# Tuning a minibinder against a tRNA pseudouridine synthase

The starting design is a helical minibinder of 86 residues that rests its second helix against a tRNA pseudouridine synthase from Chloroflexota, with support from its third. All structures and binding effects described here are computed predictions, not experimental measurements.

Target sequence: MTGQDRYRATIEYDGTDFLGFQIQARGRTVQGEIEKTLQQVTQSSVRLDGAGRTDTGVHATGQVIAFNVKWKHSLTDLQRALNANLPDDIVISDLKL

Starting binder: MSQRELNEEKSRRLRALLLELLREAKRDGYDIAPPDEAFERRLGLIMAQHRDELIDLMERGDRASLRRMVVSWEGRYRARVRARQQ

The two are predicted to dock like this:
Amino acid sequence: MTGQDRYRATIEYDGTDFLGFQIQARGRTVQGEIEKTLQQVTQSSVRLDGAGRTDTGVHATGQVIAFNVKWKHSLTDLQRALNANLPDDIVISDLKL
Amino acid sequence: MSQRELNEEKSRRLRALLLELLREAKRDGYDIAPPDEAFERRLGLIMAQHRDELIDLMERGDRASLRRMVVSWEGRYRARVRARQQ
């Protein structure tokens, strides 16, 4: 993991339009949207670590995720960039190392 | 007043303003449904996503931009609800 740091954050999401948290063979998932956004913002492939519910329509507050990425700006900048590019049914908060 | 308390006050003011702008748009003839609990939950997520930008617009008094945004969000929310009912 050359030059990468490990980040932790809390997510909240409205699960109504997701198949669930965990990526599956097809369909819209919370993990999929977050990983796509991380790639867009950091320009690197990033895989989430996180225990999540896979049920369709489940809402979450306070679910924890973690990921490894190289980021040269502040925590505030990363959180803002992620939230600016996420769909309106997911928010990231409390981003920390 | 602590920074945390100032931030919470700004968030409360922003939420109140956005809901007022929706009521204003409805009075002006736009097709706006009364906010229900599900819409207000979605609005809370959107506010958290874009907090700094929204607070900045509120503090500059740019009500026109805020109104366009919240009306757009309400419309997209209703369209999504209708699509689920098919």

On the binder's second helix, Leu45 lies against the target's Glu12, Tyr13, Asp14 and Asp89, while Ile46 touches target Asp88 and Ala48 touches target Val91. Binder Gln49 fits against the target's Asn83, Asp88 and Val91 and hydrogen-bonds to its backbone at Pro87 and Ile90.

Salt bridges join binder Arg42 to target Asp14 and Asp88, and binder Asp52 to target Arg80. From the third helix, the binder's own Arg80 pairs with target Asp17 and Asp88, and its Arg84 with Asp17.

## Round 1: position 49

Within the binder, asparagine in place of Gln49 is predicted to decrease affinity for the target. Glutamine reaches the target backbone at Pro87 and Ile90, and asparagine, carrying the same amide on a chain one carbon shorter, may fall short. The variant cannot be placed reliably on the target, so this remains an inference. Gln49 stays.

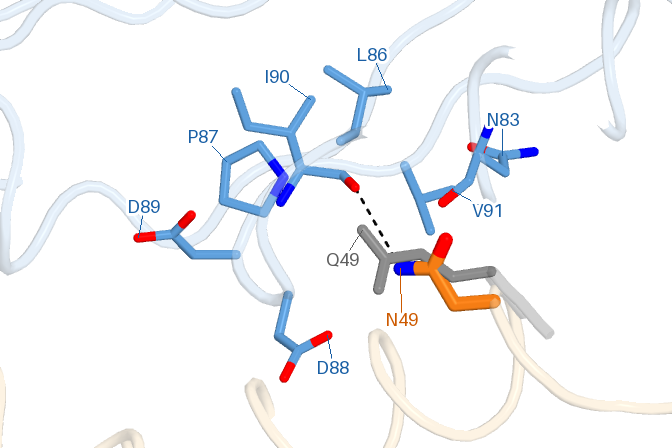
Asparagine (orange) in place of Gln49 (gray), with target residues in blue, including Asn83, Pro87 and Ile90. Dashes in these pictures mark polar contacts in a single prediction; the text counts only contacts that most of the models share.

## Round 2: position 41

With methionine in place of Arg41, modelled binding is weaker. The arginine, on the second helix, only grazes target Asp14 and His59, and the variant's position is uncertain. Losing a positive charge near an acidic loop could matter even without close contact. The mutation is dropped.

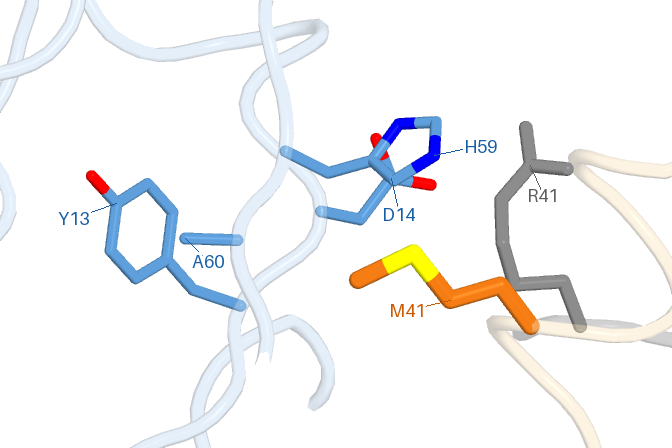
Methionine in place of Arg41, near target Tyr13, Asp14 and His59.

## Round 3: positions 52 and 84

In silico, alanine in place of Asp52 together with serine in place of Arg84 should lower affinity. Neither small, neutral side chain can make the original salt bridges, to target Arg80 and Asp17 respectively. No dependable complex emerges, and the cost cannot be divided between the mutations. The starting design remains the best so far.

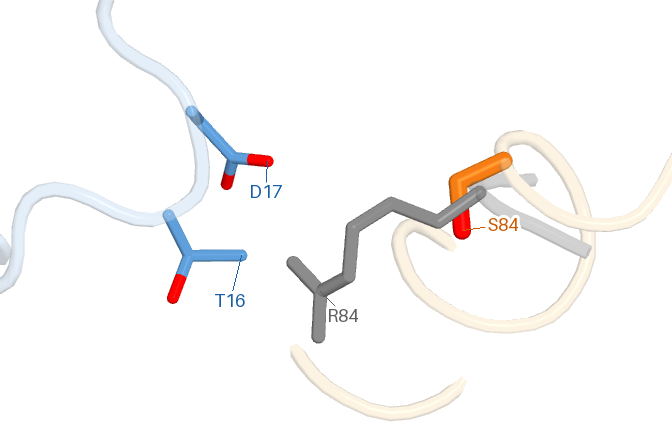
Serine in place of Arg84, laid onto the earlier design's pose, with target Thr16 and Asp17.

## Round 4: position 48

With isoleucine in place of Ala48, the predicted association with the target seems to deteriorate. Alanine rests on Val91 in a target strand. A larger hydrophobic group might look like a natural partner for valine, but isoleucine branches close to the backbone and may fit awkwardly. There is no trustworthy pose to confirm this, and the mutation is set aside.

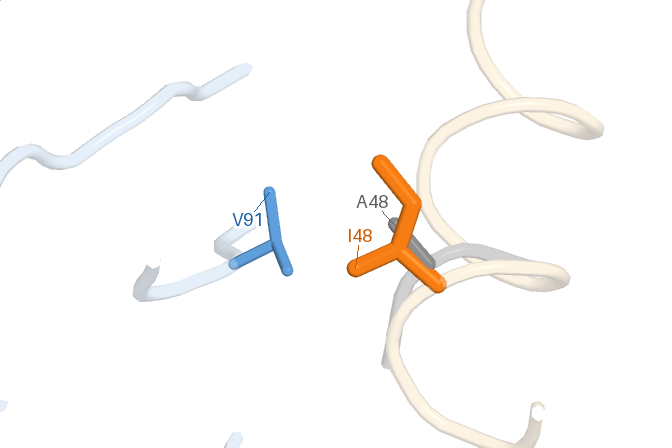
Isoleucine in place of Ala48, beside target Val91.

## Round 5: position 48

The variant with lysine in place of Ala48 is predicted to be a stronger binder than the best design so far. Lysine keeps the contact with target Val91 and adds a salt bridge to target Glu12. Size alone therefore seems not to explain the isoleucine result: a flexible, unbranched chain can apparently lie along the valine and deliver a charge beyond it. Lys48 is carried forward.

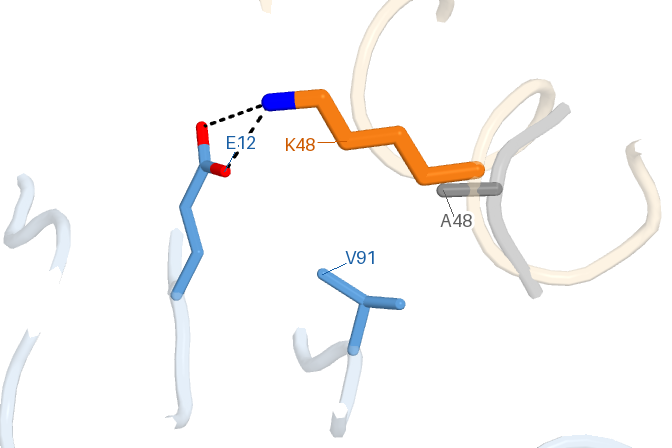
Lysine in place of Ala48, with target Glu12 and Val91.

## Round 6: position 46

Giving the best design so far phenylalanine in place of Ile46 improves its computed grip on the target. Isoleucine touches target Asp88, whereas the ring finds no lasting partner on the target. Elsewhere, binder Leu45 gains contact with target Val91, and binder Gln49 settles against target Asn83 and hydrogen-bonds to its backbone. Binder Arg42 loses its salt bridges to target Asp14, Asp17 and Asp88.

The benefit may be indirect, with the second helix seating differently and its new contacts outweighing the lost charge pairs. Phe46 is kept.

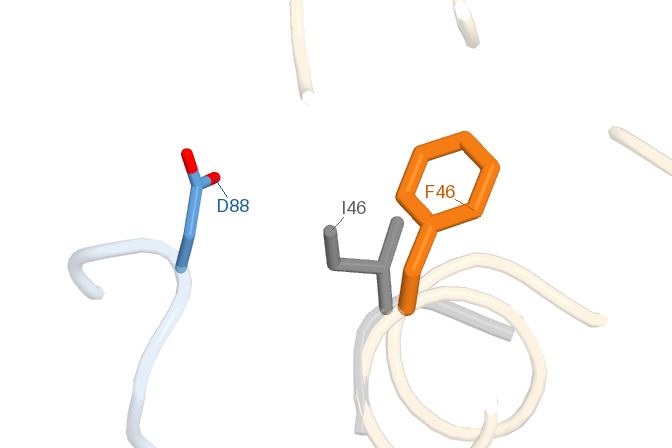
Phenylalanine in place of Ile46, near target Asp88.

## Round 7: positions 52 and 73

Within the binder, leucine in place of Asp52 plus aspartate in place of Trp73 sharply decreases predicted affinity. Leucine cannot keep the salt bridge to target Arg80. On the third helix, a ring that lies against target Asp88 gives way to a negative charge that could repel it. Either mutation or both may be responsible, and the variant has no reliable bound structure. Both are discarded.

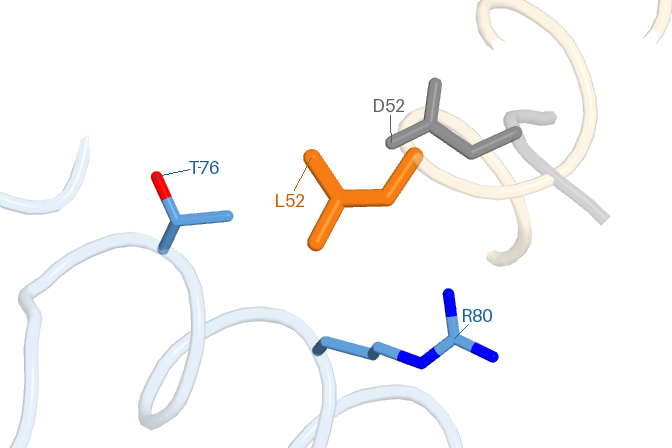
Leucine in place of Asp52, with target Thr76 and Arg80.

## Round 8: positions 49 and 74

With lysine in place of Gln49 and tyrosine in place of Glu74, binding is expected to be stronger. Like glutamine, lysine hydrogen-bonds to the target backbone at Asn83, Leu86, Pro87 and Ile90 and lies against Asn83 and Val91. Its charged tip plausibly suits this cluster of carbonyl oxygens. Position 74, on the third helix, makes no persistent target contact before or after.

Binder Arg42 now rests on target Asp14 and Asp89, although binder Asp52 loses its salt bridge and binder Arg80 comes near the similarly charged target Arg28. Neither mutation is tested alone, so the credit belongs to the pair, and both go forward.

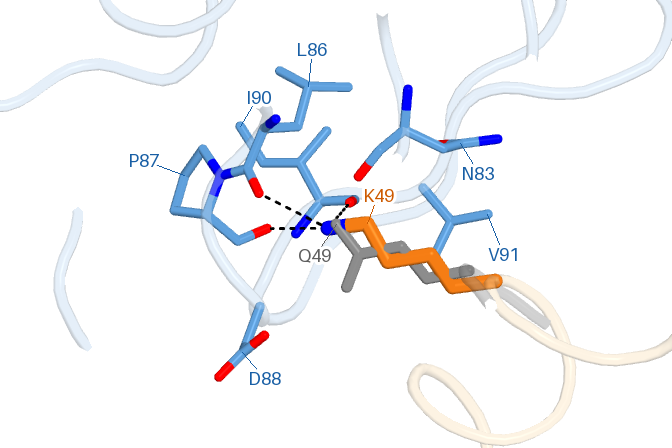
Lysine in place of Gln49, with target Asn83, Leu86, Pro87 and Ile90.

## Round 9: position 49

In silico, leucine in place of Lys49 should lower affinity greatly. Leucine still touches target Asn83, but the hydrogen bonds to the target backbone and the contact with Val91 disappear. Binder Arg76 also loses a salt bridge to target Asp88, and new bridges from binder Arg80 to target Asp88 and Asp89 do not compensate. Together with the asparagine result, this suggests that the site needs both reach and a hydrogen-bond donor. Lys49 stays.

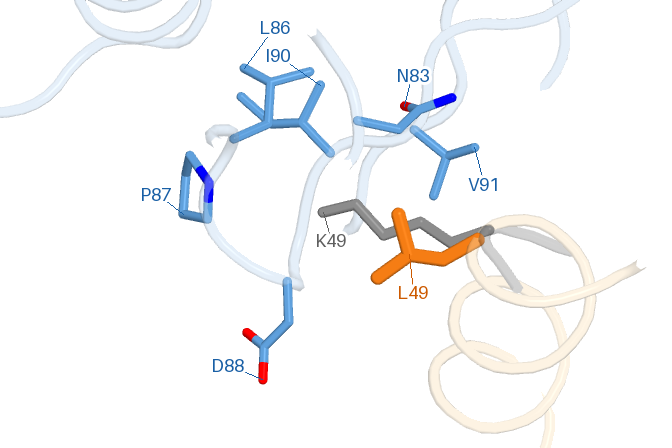
Leucine in place of Lys49, with target Asn83, Pro87, Ile90 and Val91.

## Round 10: position 42

With lysine in place of Arg42, the modelled association seems to deteriorate. Arginine lies against target Asp14 and Asp89, while lysine touches Asp14 and forms salt bridges with both. These contacts do not explain the decline, a reminder that added salt bridges need not mean a better design. Arg42 is retained.

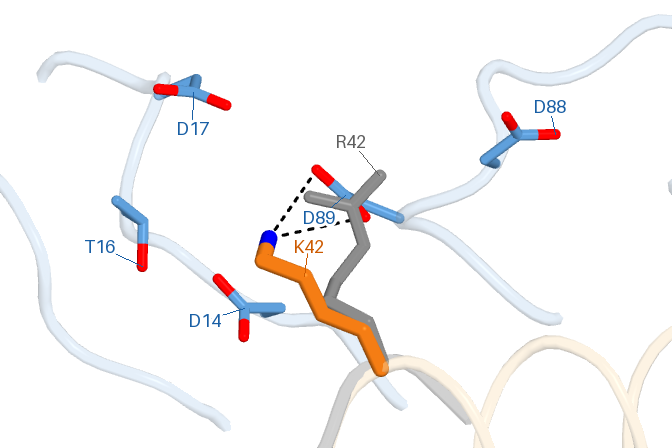
Lysine in place of Arg42, among target Asp14, Asp17, Asp88 and Asp89.

## Round 11: position 42

The variant with leucine in place of Arg42 is predicted to bind about as well as the best design so far. Leucine covers the same target residues, Asp14 and Asp89, so a positive charge seems dispensable here. A new salt bridge from binder Arg80 to target Asp89 may offset its loss. With no clear gain, the mutation is not adopted.

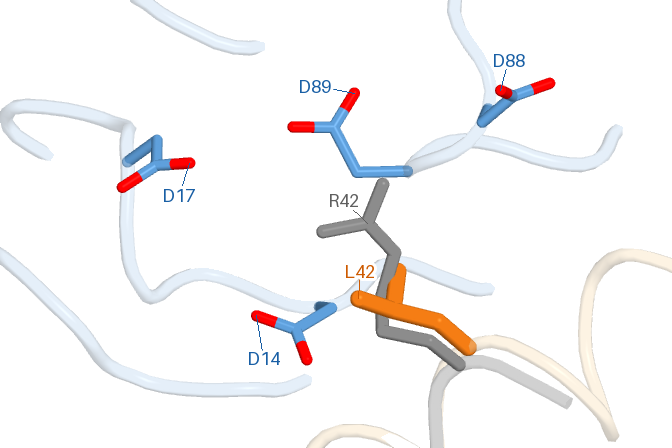
Leucine in place of Arg42, with target Asp14 and Asp89.

## Round 12: position 7

Giving the best design so far aspartate in place of Asn7 leaves its predicted grip essentially unchanged. This position is on the first helix, and neither side chain engages the target consistently, which probably explains why the added charge matters little. Asn7 stays.

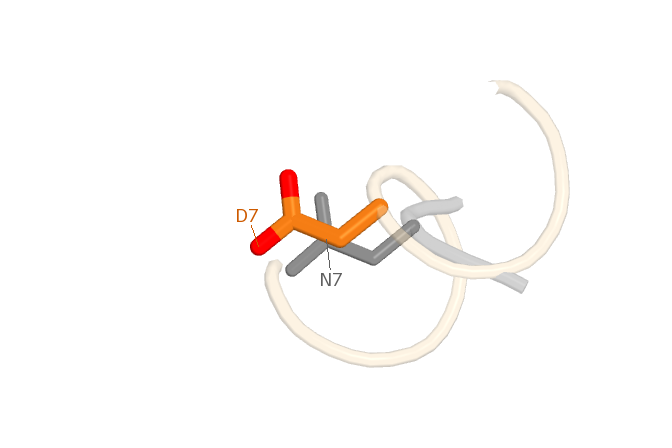
Aspartate in place of Asn7, with no target residue close enough to be drawn.

## Round 13: positions 42 and 73

Within the binder, glutamine in place of Arg42 and asparagine in place of Trp73 do not appreciably alter computed affinity. Glutamine hydrogen-bonds to target Asp14, and position 73 only brushes target Asp88 with either side chain. Binder Arg80 leaves the vicinity of target Arg28 and pairs with Asp88. The large ring appears unnecessary in this combination, but neither mutation is carried forward.

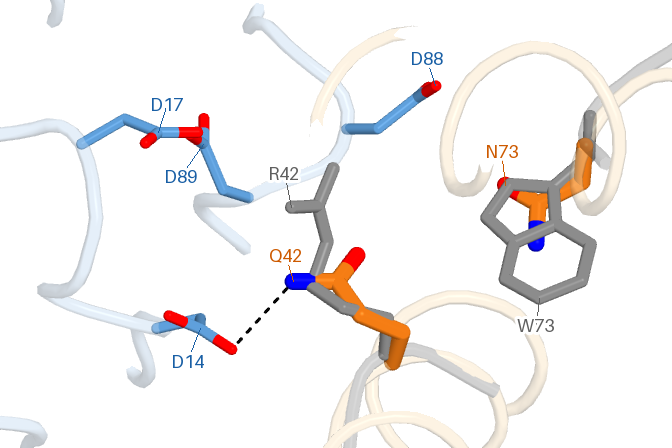
Glutamine in place of Arg42 and asparagine in place of Trp73, with target Asp14, Asp17, Asp88 and Asp89.

## Round 14: position 84

With glutamine in place of Arg84, predicted binding is weaker. Near the end of the third helix, arginine leans on target Thr16 and forms a salt bridge with Asp17. Glutamine still touches and hydrogen-bonds to Asp17, but a neutral amide appears to be an incomplete substitute for the charge pair and the threonine contact. Arg84 is kept.

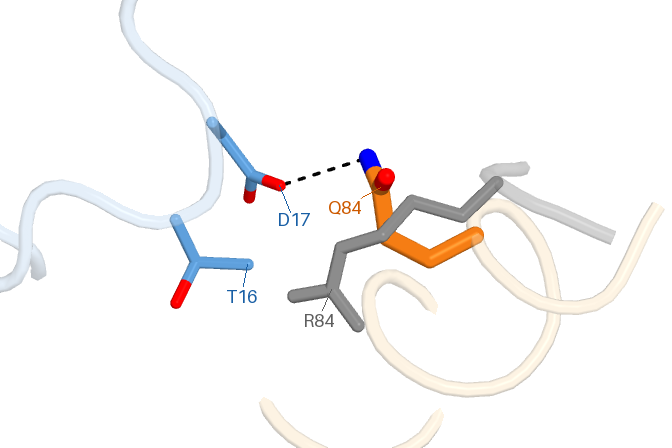
Glutamine in place of Arg84, with target Thr16 and Asp17.

## Round 15: positions 42 and 45

In silico, asparagine in place of Arg42 with tryptophan in place of Leu45 should lower affinity steeply. Tryptophan keeps contact with target Asp14 and Val91 and hydrogen-bonds to Glu12, but loses leucine's fit against Tyr13 and Asp89. Asparagine scarcely reaches Asp14, and binder Arg41 loses the hold it has by now on target Asp14 and His59.

The bulky ring may disturb a closely fitted patch, although the asparagine could contribute too. Both mutations are dropped.

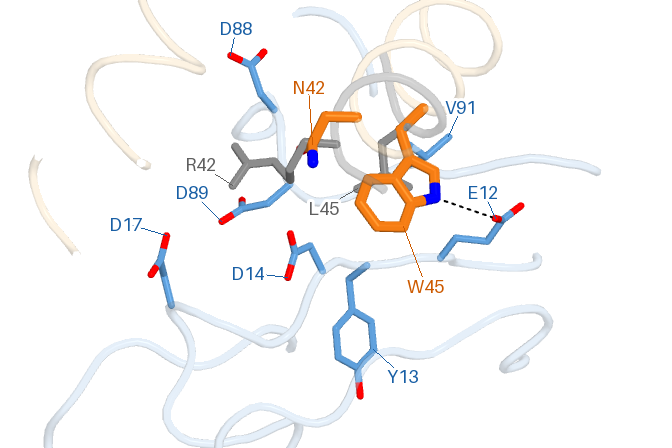
Tryptophan in place of Leu45 and asparagine in place of Arg42, with target Glu12, Tyr13, Asp14, Asp89 and Val91.

## Round 16: position 80

With valine in place of the binder's Arg80, the modelled association seems to hold. The mutation removes a positive charge close to target Arg28, and valine just skims target Asp17. Binder Arg42 also gains a salt bridge to target Asp14. These changes look helpful, so the contacts do not explain the lack of benefit. The arginine remains.

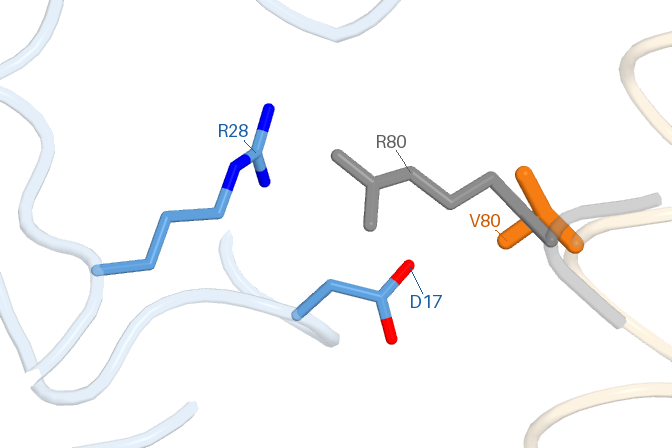
Valine in place of binder Arg80, with target Asp17 and Arg28.

## The final design

The best design overall comes from round 8. It has phenylalanine in place of Ile46, lysine in place of both Ala48 and Gln49, and tyrosine in place of Glu74. It is predicted to bind far better than the starting design, and its interface is modelled with confidence.

Final binder: MSQRELNEEKSRRLRALLLELLREAKRDGYDIAPPDEAFERRLGLFMKKHRDELIDLMERGDRASLRRMVVSWYGRYRARVRARQQ

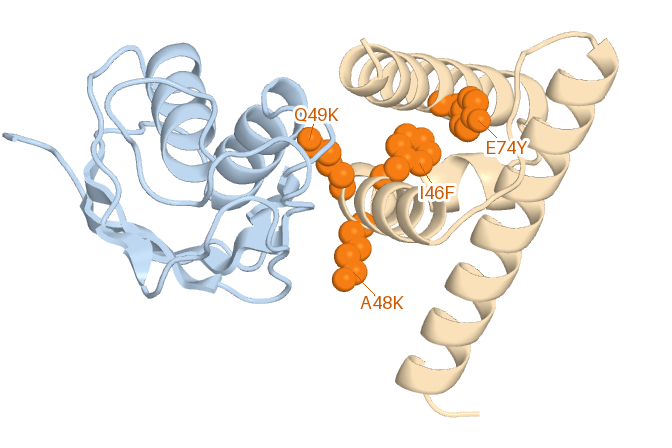
The whole final complex, with the target pale blue, the binder pale orange and the side chains that differ from the start as orange spheres.

## What this target wants from a binder

The predictions favor a helix that combines close packing with long, positive side chains. Binder position 49 calls for a hydrogen-bond donor, lysine or glutamine, that reaches the target backbone at Asn83, Leu86, Pro87 and Ile90. At position 48, lysine suits target Glu12. Leucine at 45 spans the patch around target Tyr13 and Val91, and phenylalanine at 46 seems to help indirectly.

Around this core, the predictions favor keeping binder Arg41 beside target Asp14 and His59, and binder Arg84 paired with target Asp17. Binder Arg76 pairs with target Asp88, though its contribution is untested. Binder positions 7, 42, 73 and 80 tolerate some substitutions without a clear gain.

The predictions argue against a short or nonpolar side chain at 49, isoleucine at 48, lysine at 42 and loss of charge at 41 or 84. Tryptophan at 45, aspartate at 73 and removal of the acid at 52 also deserve caution, although each appears only alongside another mutation.